Designing a minibinder against ribosomal protein eL18

A surface rich in arginine, lysine and glutamate poses a chemical problem: its charges are already well served by water, so a binder must offer partners to those it buries while covering whatever nonpolar area lies between them. The target here, large ribosomal subunit protein eL18 from Pyrococcus furiosus, presented such a surface.

Target sequence: MKRTGPTDPNLRRLIRYLRKKSNEYGVKIWKDVAWRLERPRRQRAEVNVSKINRYANDGEMIVVPGSVLGAGKLEKKVIVAAWKFSETARRKIIEAGGEAITIEELIERNPTGSGVRIME

Starting binder, 67 residues: QQEQQRLSENPNLSPEEREIARQFDADLAEYVRNGKKYLPMSKYSKYKGTPLMKRMVDAYFKVRAQQ

This is the structural model for those sequences.
């Protein structure tokens, strides 16, 4: 069996949505996120909340093209969008006053991706 | 049939805290009733680091674990 991308139908739907919105709003960022999500699962981003704490600015919007994991401490208030969150990661983001949202929700709020940082 | 204890019924809350707890209790009930994907906790972010925020987060994640 030849594989040319992810087989999860929800992930495939997200990737198509990203490309559609990138074309609709004339921006590259959502195509970049889609391209990163098309990687084999072992090559997709896995970002711990400690990395977010280290590199994000307080109040920043971050998109992770993969999973957000719960290792480490998070003190910064950040809006994080990702394909998946561990429950520990979601809890730590919310406890710090931030948000753990879907990538679709991020696009709805911020269609052009202004101020959004991709983190891997 | 599990009963959910409402945060607003805690006798140790100040009047301000009780009003916030009432808002949270309503949001949590709506989350349970309507099958929302998540509760909009960001409206409570000004209370981060407080015992009230910890109790709200604990209640939210207890309900999430039951679904």
């Amino acid at each position: 069996m030849k594989r040319t991308g992810p087989t999860d139908p929800n992930l495939r739907r997200l990737i198509r949505y990203l490309r559609k919105k990138s074309n609709e709003y004339g921006v590259k960022i959502w195509k970049d996120v889609a391209w990163r999500l098309e990687r084999p699962r072992r090559q997709r981003a896995e970002v711990n909340v400690s990395k977010i704490n280290r590199y994000a600015n307080d109040g920043e919007m971050i998109v992770v093209p993969g999973s957000v994991l719960g290792a480490g401490k998070l003190e910064k208030k950040v809006i994080v969008a990702a394909w998946k969150f561990s429950e520990t990661a979601r809890r730590k983001i919310i406890e710090a006053g931030g948000e753990a949202i879907t990538i679709e929700e991020l696009i709805e709020r911020n269609p052009t991706g202004s101020g959004v940082r991709i983190m891997e | 049939q599990q009963e959910q204890q409402r945060l607003s019924e805690n006798p140790n809350l100040s009047p301000e805290e009780r009003e916030i707890a009432r808002q949270f209790d309503a949001d949590l009930a709506e989350y349970v009733r309507n099958g929302k994907k998540y509760l909009p906790m960001s409206k409570y972010s000004k209370y981060k680091g407080t015992p009230l925020m910890k109790r709200m987060v604990d209640a939210y994640f207890k309900v999430r674990a039951q679904q």

All structures and effects on binding came from calculation, not experiment. Each step mutated the parent sequence, meaning the best binder so far, and only improvements were carried forward. Mutated positions always belong to the binder.

Step 1 changed F to L at position 61 and K to A at position 62, both in helix 3. F61 lay against target R90, R91 and I94, while K62 had no steady partner. The pair was predicted to be harmful. No reliable bound arrangement emerged, and the two mutations' effects could not be separated.

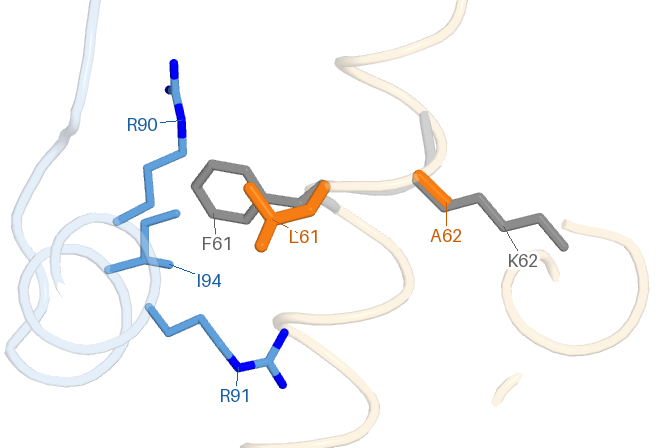
F to L at position 61 and K to A at position 62, with old side chains gray, new ones orange and target R90, R91 and I94 blue. Dashes in these pictures mark polar contacts in a single prediction; the text counts only contacts that most of the models share.

Step 2 removed the same ring from target R90, R91 and I94, changing F to A at position 61. By the model, this variant was far less likely to bind, and its placement was uncertain. A methyl group was probably too small to cover the isoleucine and the arginines' hydrocarbon stems.

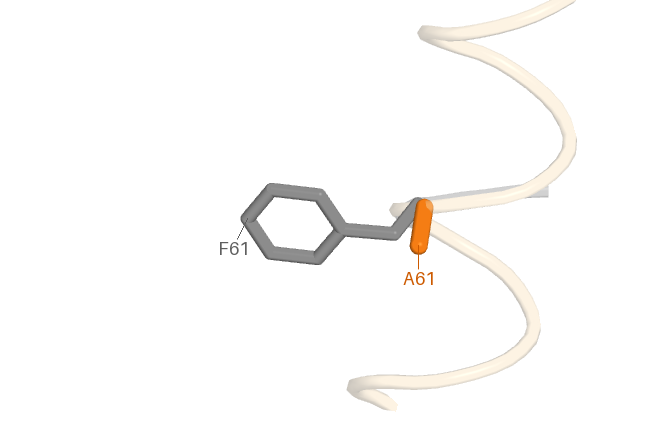
F to A at position 61, with the old binder overlaid on the new pose.

Step 3 changed D to E at position 58 and R to K at position 64. From helix 3, D58 formed a salt bridge with target R91, and R64 formed one with target E87 while lying near R90. The mutations were predicted to be very harmful, leaving no dependable complex. Both preserved charge, so reach or shape presumably mattered at one or both positions.

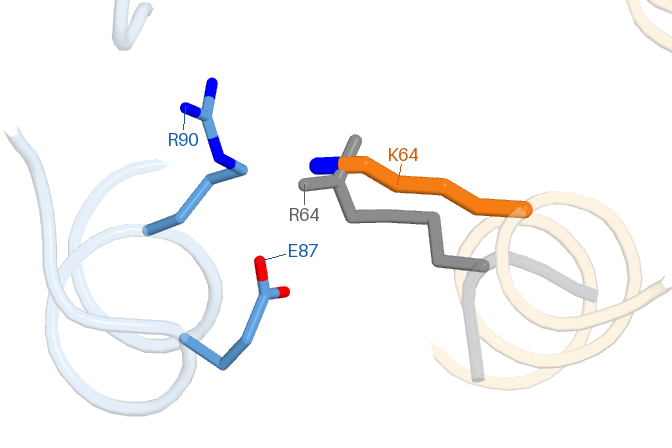
R to K at position 64, with target E87 and R90.

Step 4 changed only F to L at position 61, over target R90, R91 and I94. Binding became slightly less likely, by the model. Leucine kept both arginines but lost I94, which binder V57 now touched. It seemed a partial substitute for the ring, suggesting that the mutation at position 62 had added to the harm in step 1.

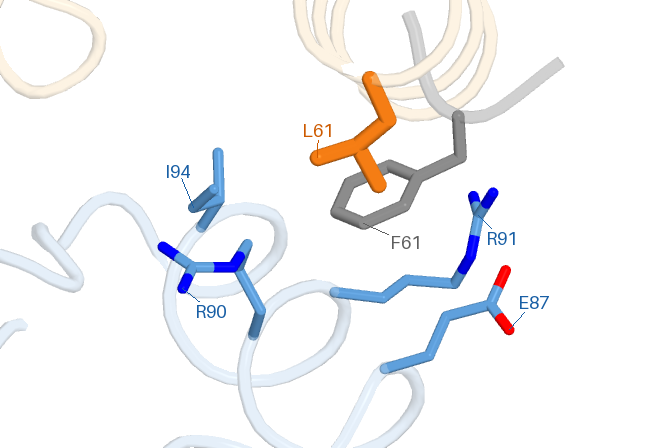
F to L at position 61, with target E87, R90, R91 and I94.

Step 5 changed two loop residues, Y to K at position 38 and K to R at position 48. Y38 touched target E105; K48 touched target A96 and G97 and hydrogen-bonded to the A96 backbone. The pair was predicted to be harmless but no help. R48 kept that bond and added a salt bridge to the target's own D58, whereas K38 found no lasting partner. Gain and loss may have cancelled.

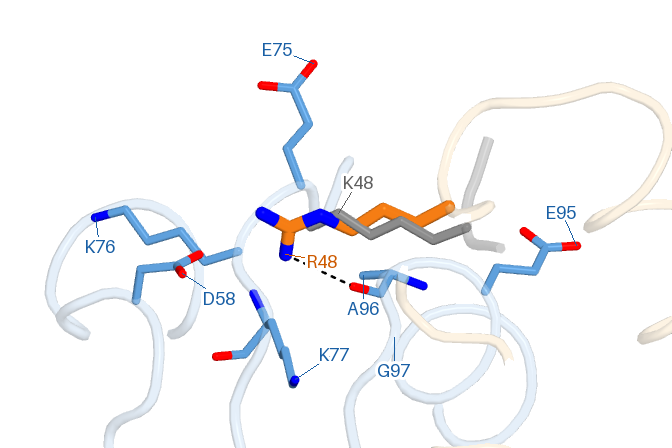
K to R at position 48, with target D58, K77, A96 and G97.

Step 6 changed L to S at position 39, a loop residue without steady target contact. This was predicted to be helpful, and it entered the parent sequence. Serine made no steady contact either, although binder R64 now rested against target R90. The contacts offered no clear explanation; a polar residue may simply have suited the loop.

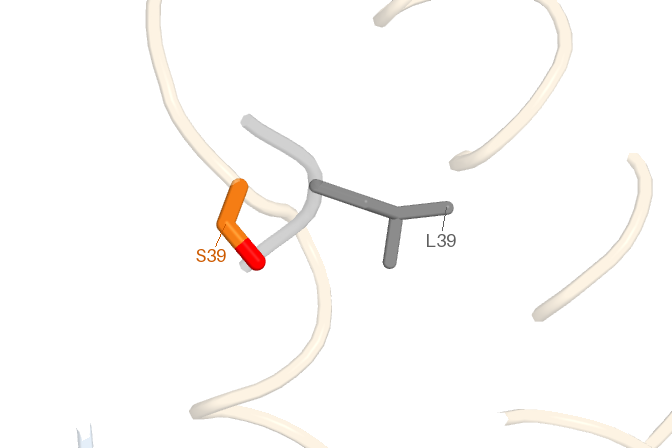
L to S at position 39 of the binder.

Step 7 combined F to L at position 61 with R to A at position 64, replacing the ring over target R90, R91 and I94 and the salt-bridge partner of target E87. The variant was less likely to bind, by the model, and could not be placed confidently. Losing the bridge may have compounded leucine's small cost.

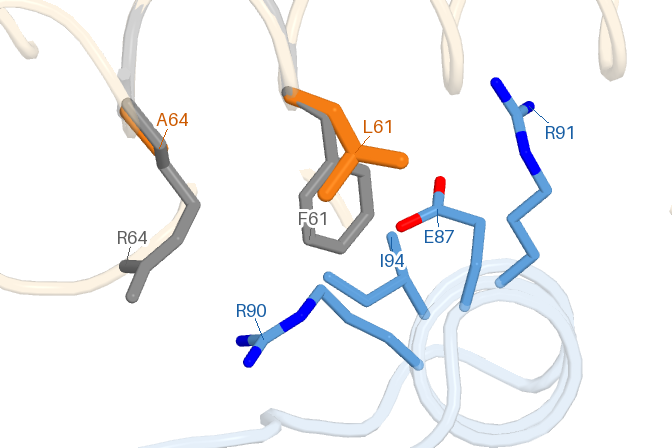
F to L at position 61 and R to A at position 64, with target E87, R90, R91 and I94.

Step 8 changed I to A at position 20 and R to A at position 64. I20, in helix 1, had no steady target contact; R64 met target E87 and R90. The predicted harm was large, with no trustworthy pose. Besides the missing salt bridge, trimming I20 might have loosened the binder's own fold.

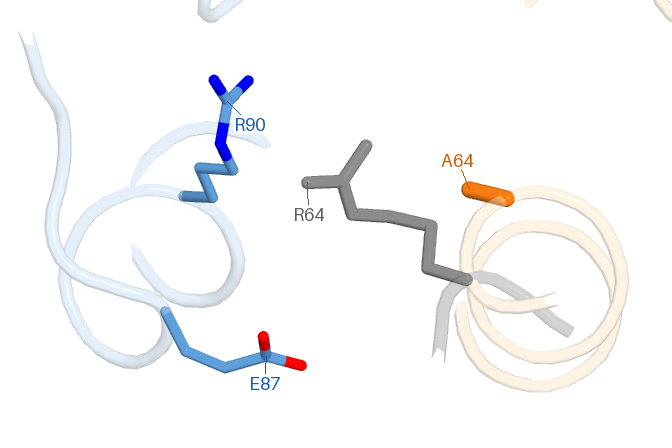
R to A at position 64, with target E87 and R90.

Step 9 changed S to A at position 45, where helix 2 touched target G97. The model found binding about equally likely, so serine stayed. Alanine still touched G97, suggesting that the hydroxyl contributed little.

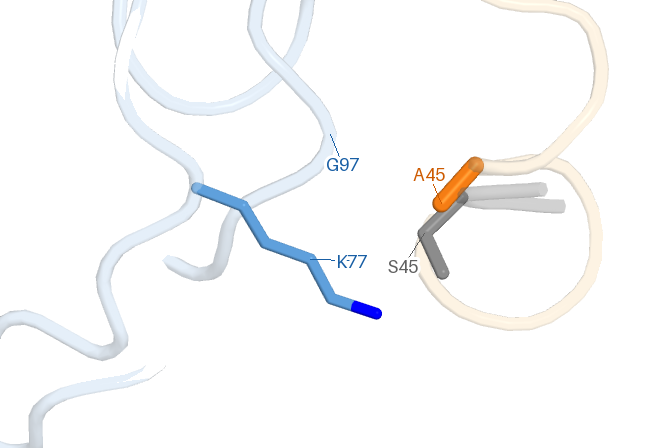
S to A at position 45, with target K77 and G97.

Step 10 changed S to A at position 42 and K to R at position 48. S42, in helix 2, lay against target E99, and K48 against target A96 and G97. Together they were predicted to be helpful, and both were kept. A42 still met E99, while R48 preserved lysine's contacts, including the A96 backbone bond, and also reached target K77. Arginine's broader end or alanine's preference for helices could have been responsible.

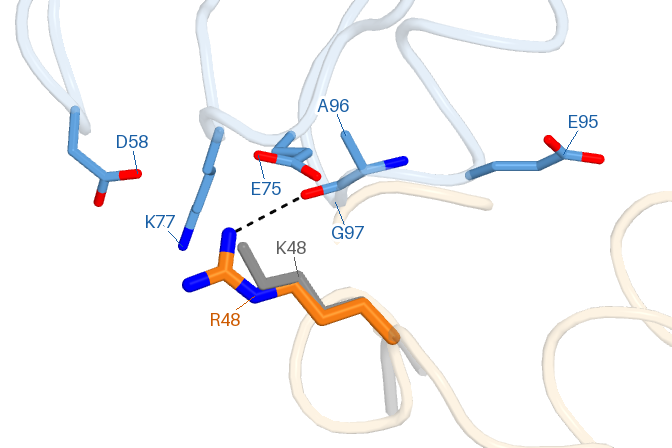
K to R at position 48, with target K77, A96 and G97.

Step 11 changed R to K at position 48 and V to I at position 57. R48 touched target K77, A96 and G97; V57, in helix 3, touched target R91 and E95. Binding was far less likely, by the model. The binder shifted: I57 gained target I94, but K48 touched only E95, and helix 2 lost contacts with E99 and G97. Extra bulk at position 57, loss of the A96 hydrogen bond, or both may have unsettled the fit.

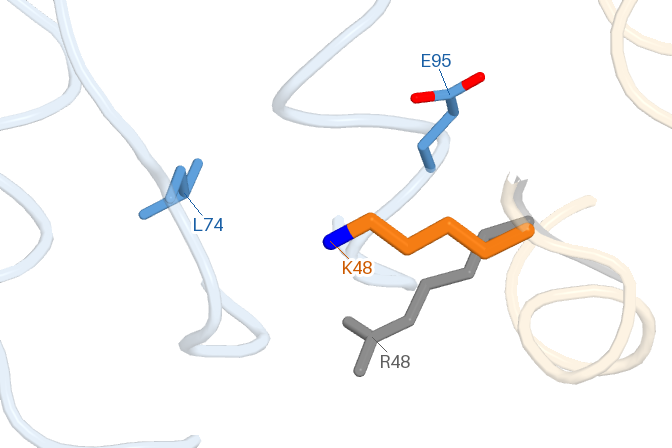
R to K at position 48, with target L74 and E95.

Step 12 changed K to S at position 54 and F to L at position 61. K54, in helix 3, had no steady partner, while F61 covered target R90, R91 and I94. The combination was predicted to be helpful and became the parent sequence. In a shifted pose, S54 made hydrogen bonds to target R91, including one involving backbone, L61 met R90 and I94, and binder K37 gained a backbone hydrogen bond with target R109. Since leucine alone had been slightly unfavorable in an earlier parent, its value probably depended on its neighbors.

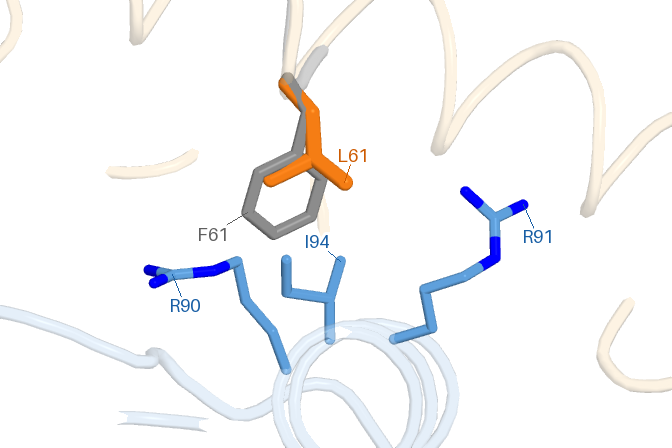
F to L at position 61, with the old binder overlaid and target R90, R91 and I94 drawn.

Step 13 changed K to Y at position 37, the loop residue bonded to target R109. The mutation was predicted to be harmless, without benefit, and was not kept. Tyrosine retained the backbone bond and leaned against R109, while binder A42 lost target G97. The bond apparently did not require lysine.

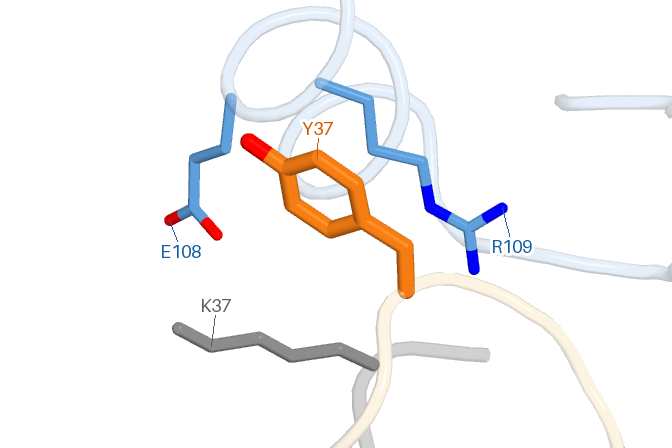
K to Y at position 37, with target E108 and R109.

Step 14 changed S to H at position 39 and M to H at position 53, which by now touched target E99 and E95, respectively. The model judged the pair harmful. H53 kept E95, but H39 only grazed E99, and the backbone bonds with target R109 and R91 disappeared. New contacts from binder Y38 and R48 seemingly failed to compensate.

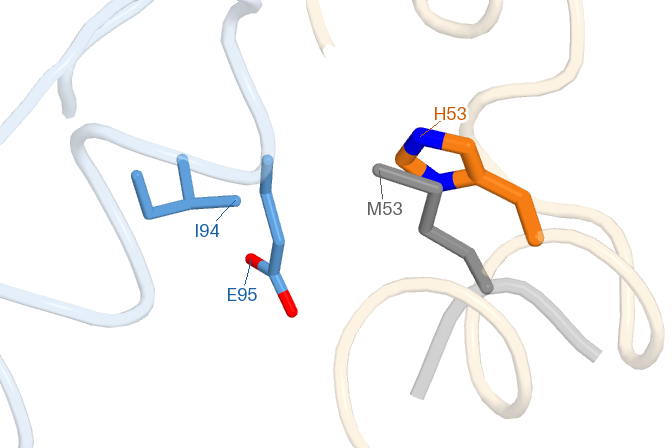
M to H at position 53, with target I94 and E95.

Step 15 changed S to W at position 54, the hydrogen-bond partner of target R91. This mutation alone was predicted to be very harmful. Tryptophan lost those bonds and merely brushed target E95, and binder V57 also parted from R91. The large ring probably prevented the close approach that serine allowed.

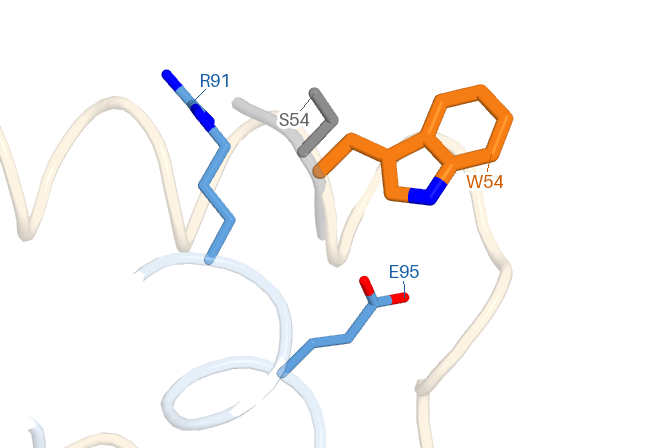
S to W at position 54, with target R91 and E95.

Step 16 changed M to F at position 41, in helix 2, and L to D at position 61. Both old residues touched target I94, and L61 also touched R90. By the model, binding was far less likely, and no convincing complex formed. Burying a carboxylate against isoleucine would be costly, though the rigid ring at position 41 may also have fitted badly.

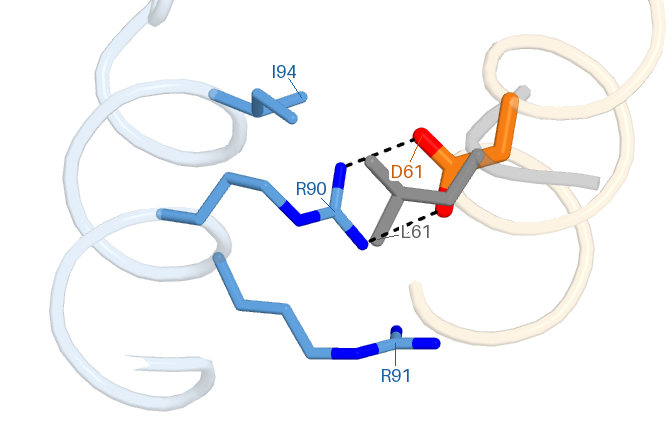
L to D at position 61, with target R90, R91 and I94.

Step 17 changed S to K at position 54 and L to E at position 61, replacing the serine bonded to target R91 and the leucine on target R90 and I94. Severe harm was predicted, and the binder's position was uncertain. Lysine may have repelled R91, and glutamate, despite the nearby arginines, probably made a poor cover for I94.

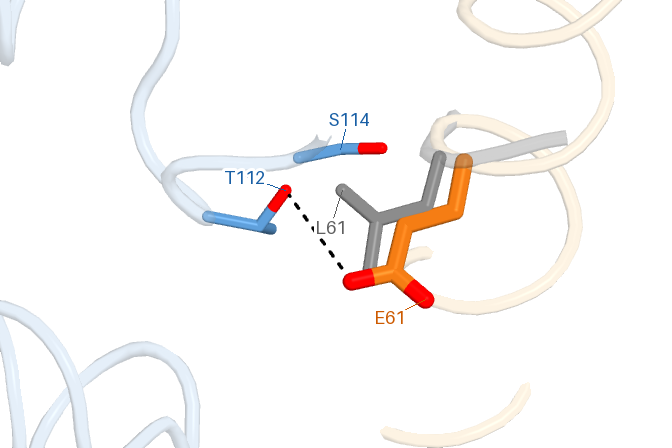
L to E at position 61, with the old binder overlaid and target T112 and S114 drawn.

The best design overall came from step 12: QQEQQRLSENPNLSPEEREIARQFDADLAEYVRNGKKYSPMAKYSKYRGTPLMSRMVDAYLKVRAQQ

It carried S39, A42, R48, S54 and L61 as its mutations. By the model, it was far more likely to bind than the starting design, although confidence in its interface was only moderate.

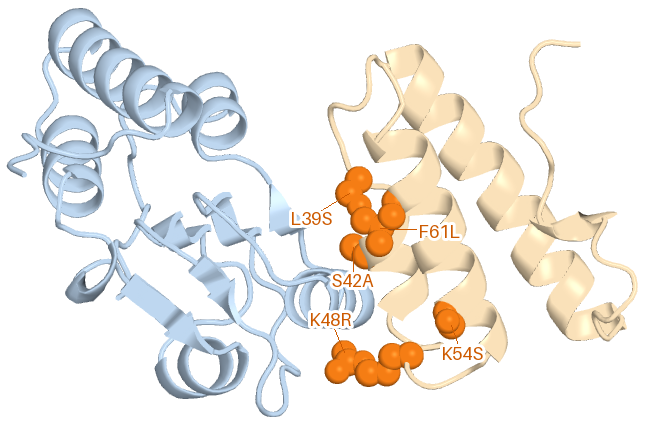
The final complex, with the target pale blue, the binder pale orange and the mutated side chains as orange spheres.

The predictions favored a binder that covered target I94 with hydrophobic side chains, here M41, V57, Y60 and L61, and gave target R91 polar partners, a small serine at position 54 and a salt-bridging aspartate at position 58. Position 61 was best served by leucine or phenylalanine, depending on context. At the edges, the favored design had small residues at positions 39 and 42 against target E99 and G97, R48 against target A96, a backbone bond from position 37 to target R109, and R64 in a salt bridge, finally with target E105. The predictions argued against alanine at position 61 and tryptophan at position 54. Less certainly, because these came in paired mutations, they also disfavored an acid at position 61 and replacement of D58 or R64, even with the charge preserved.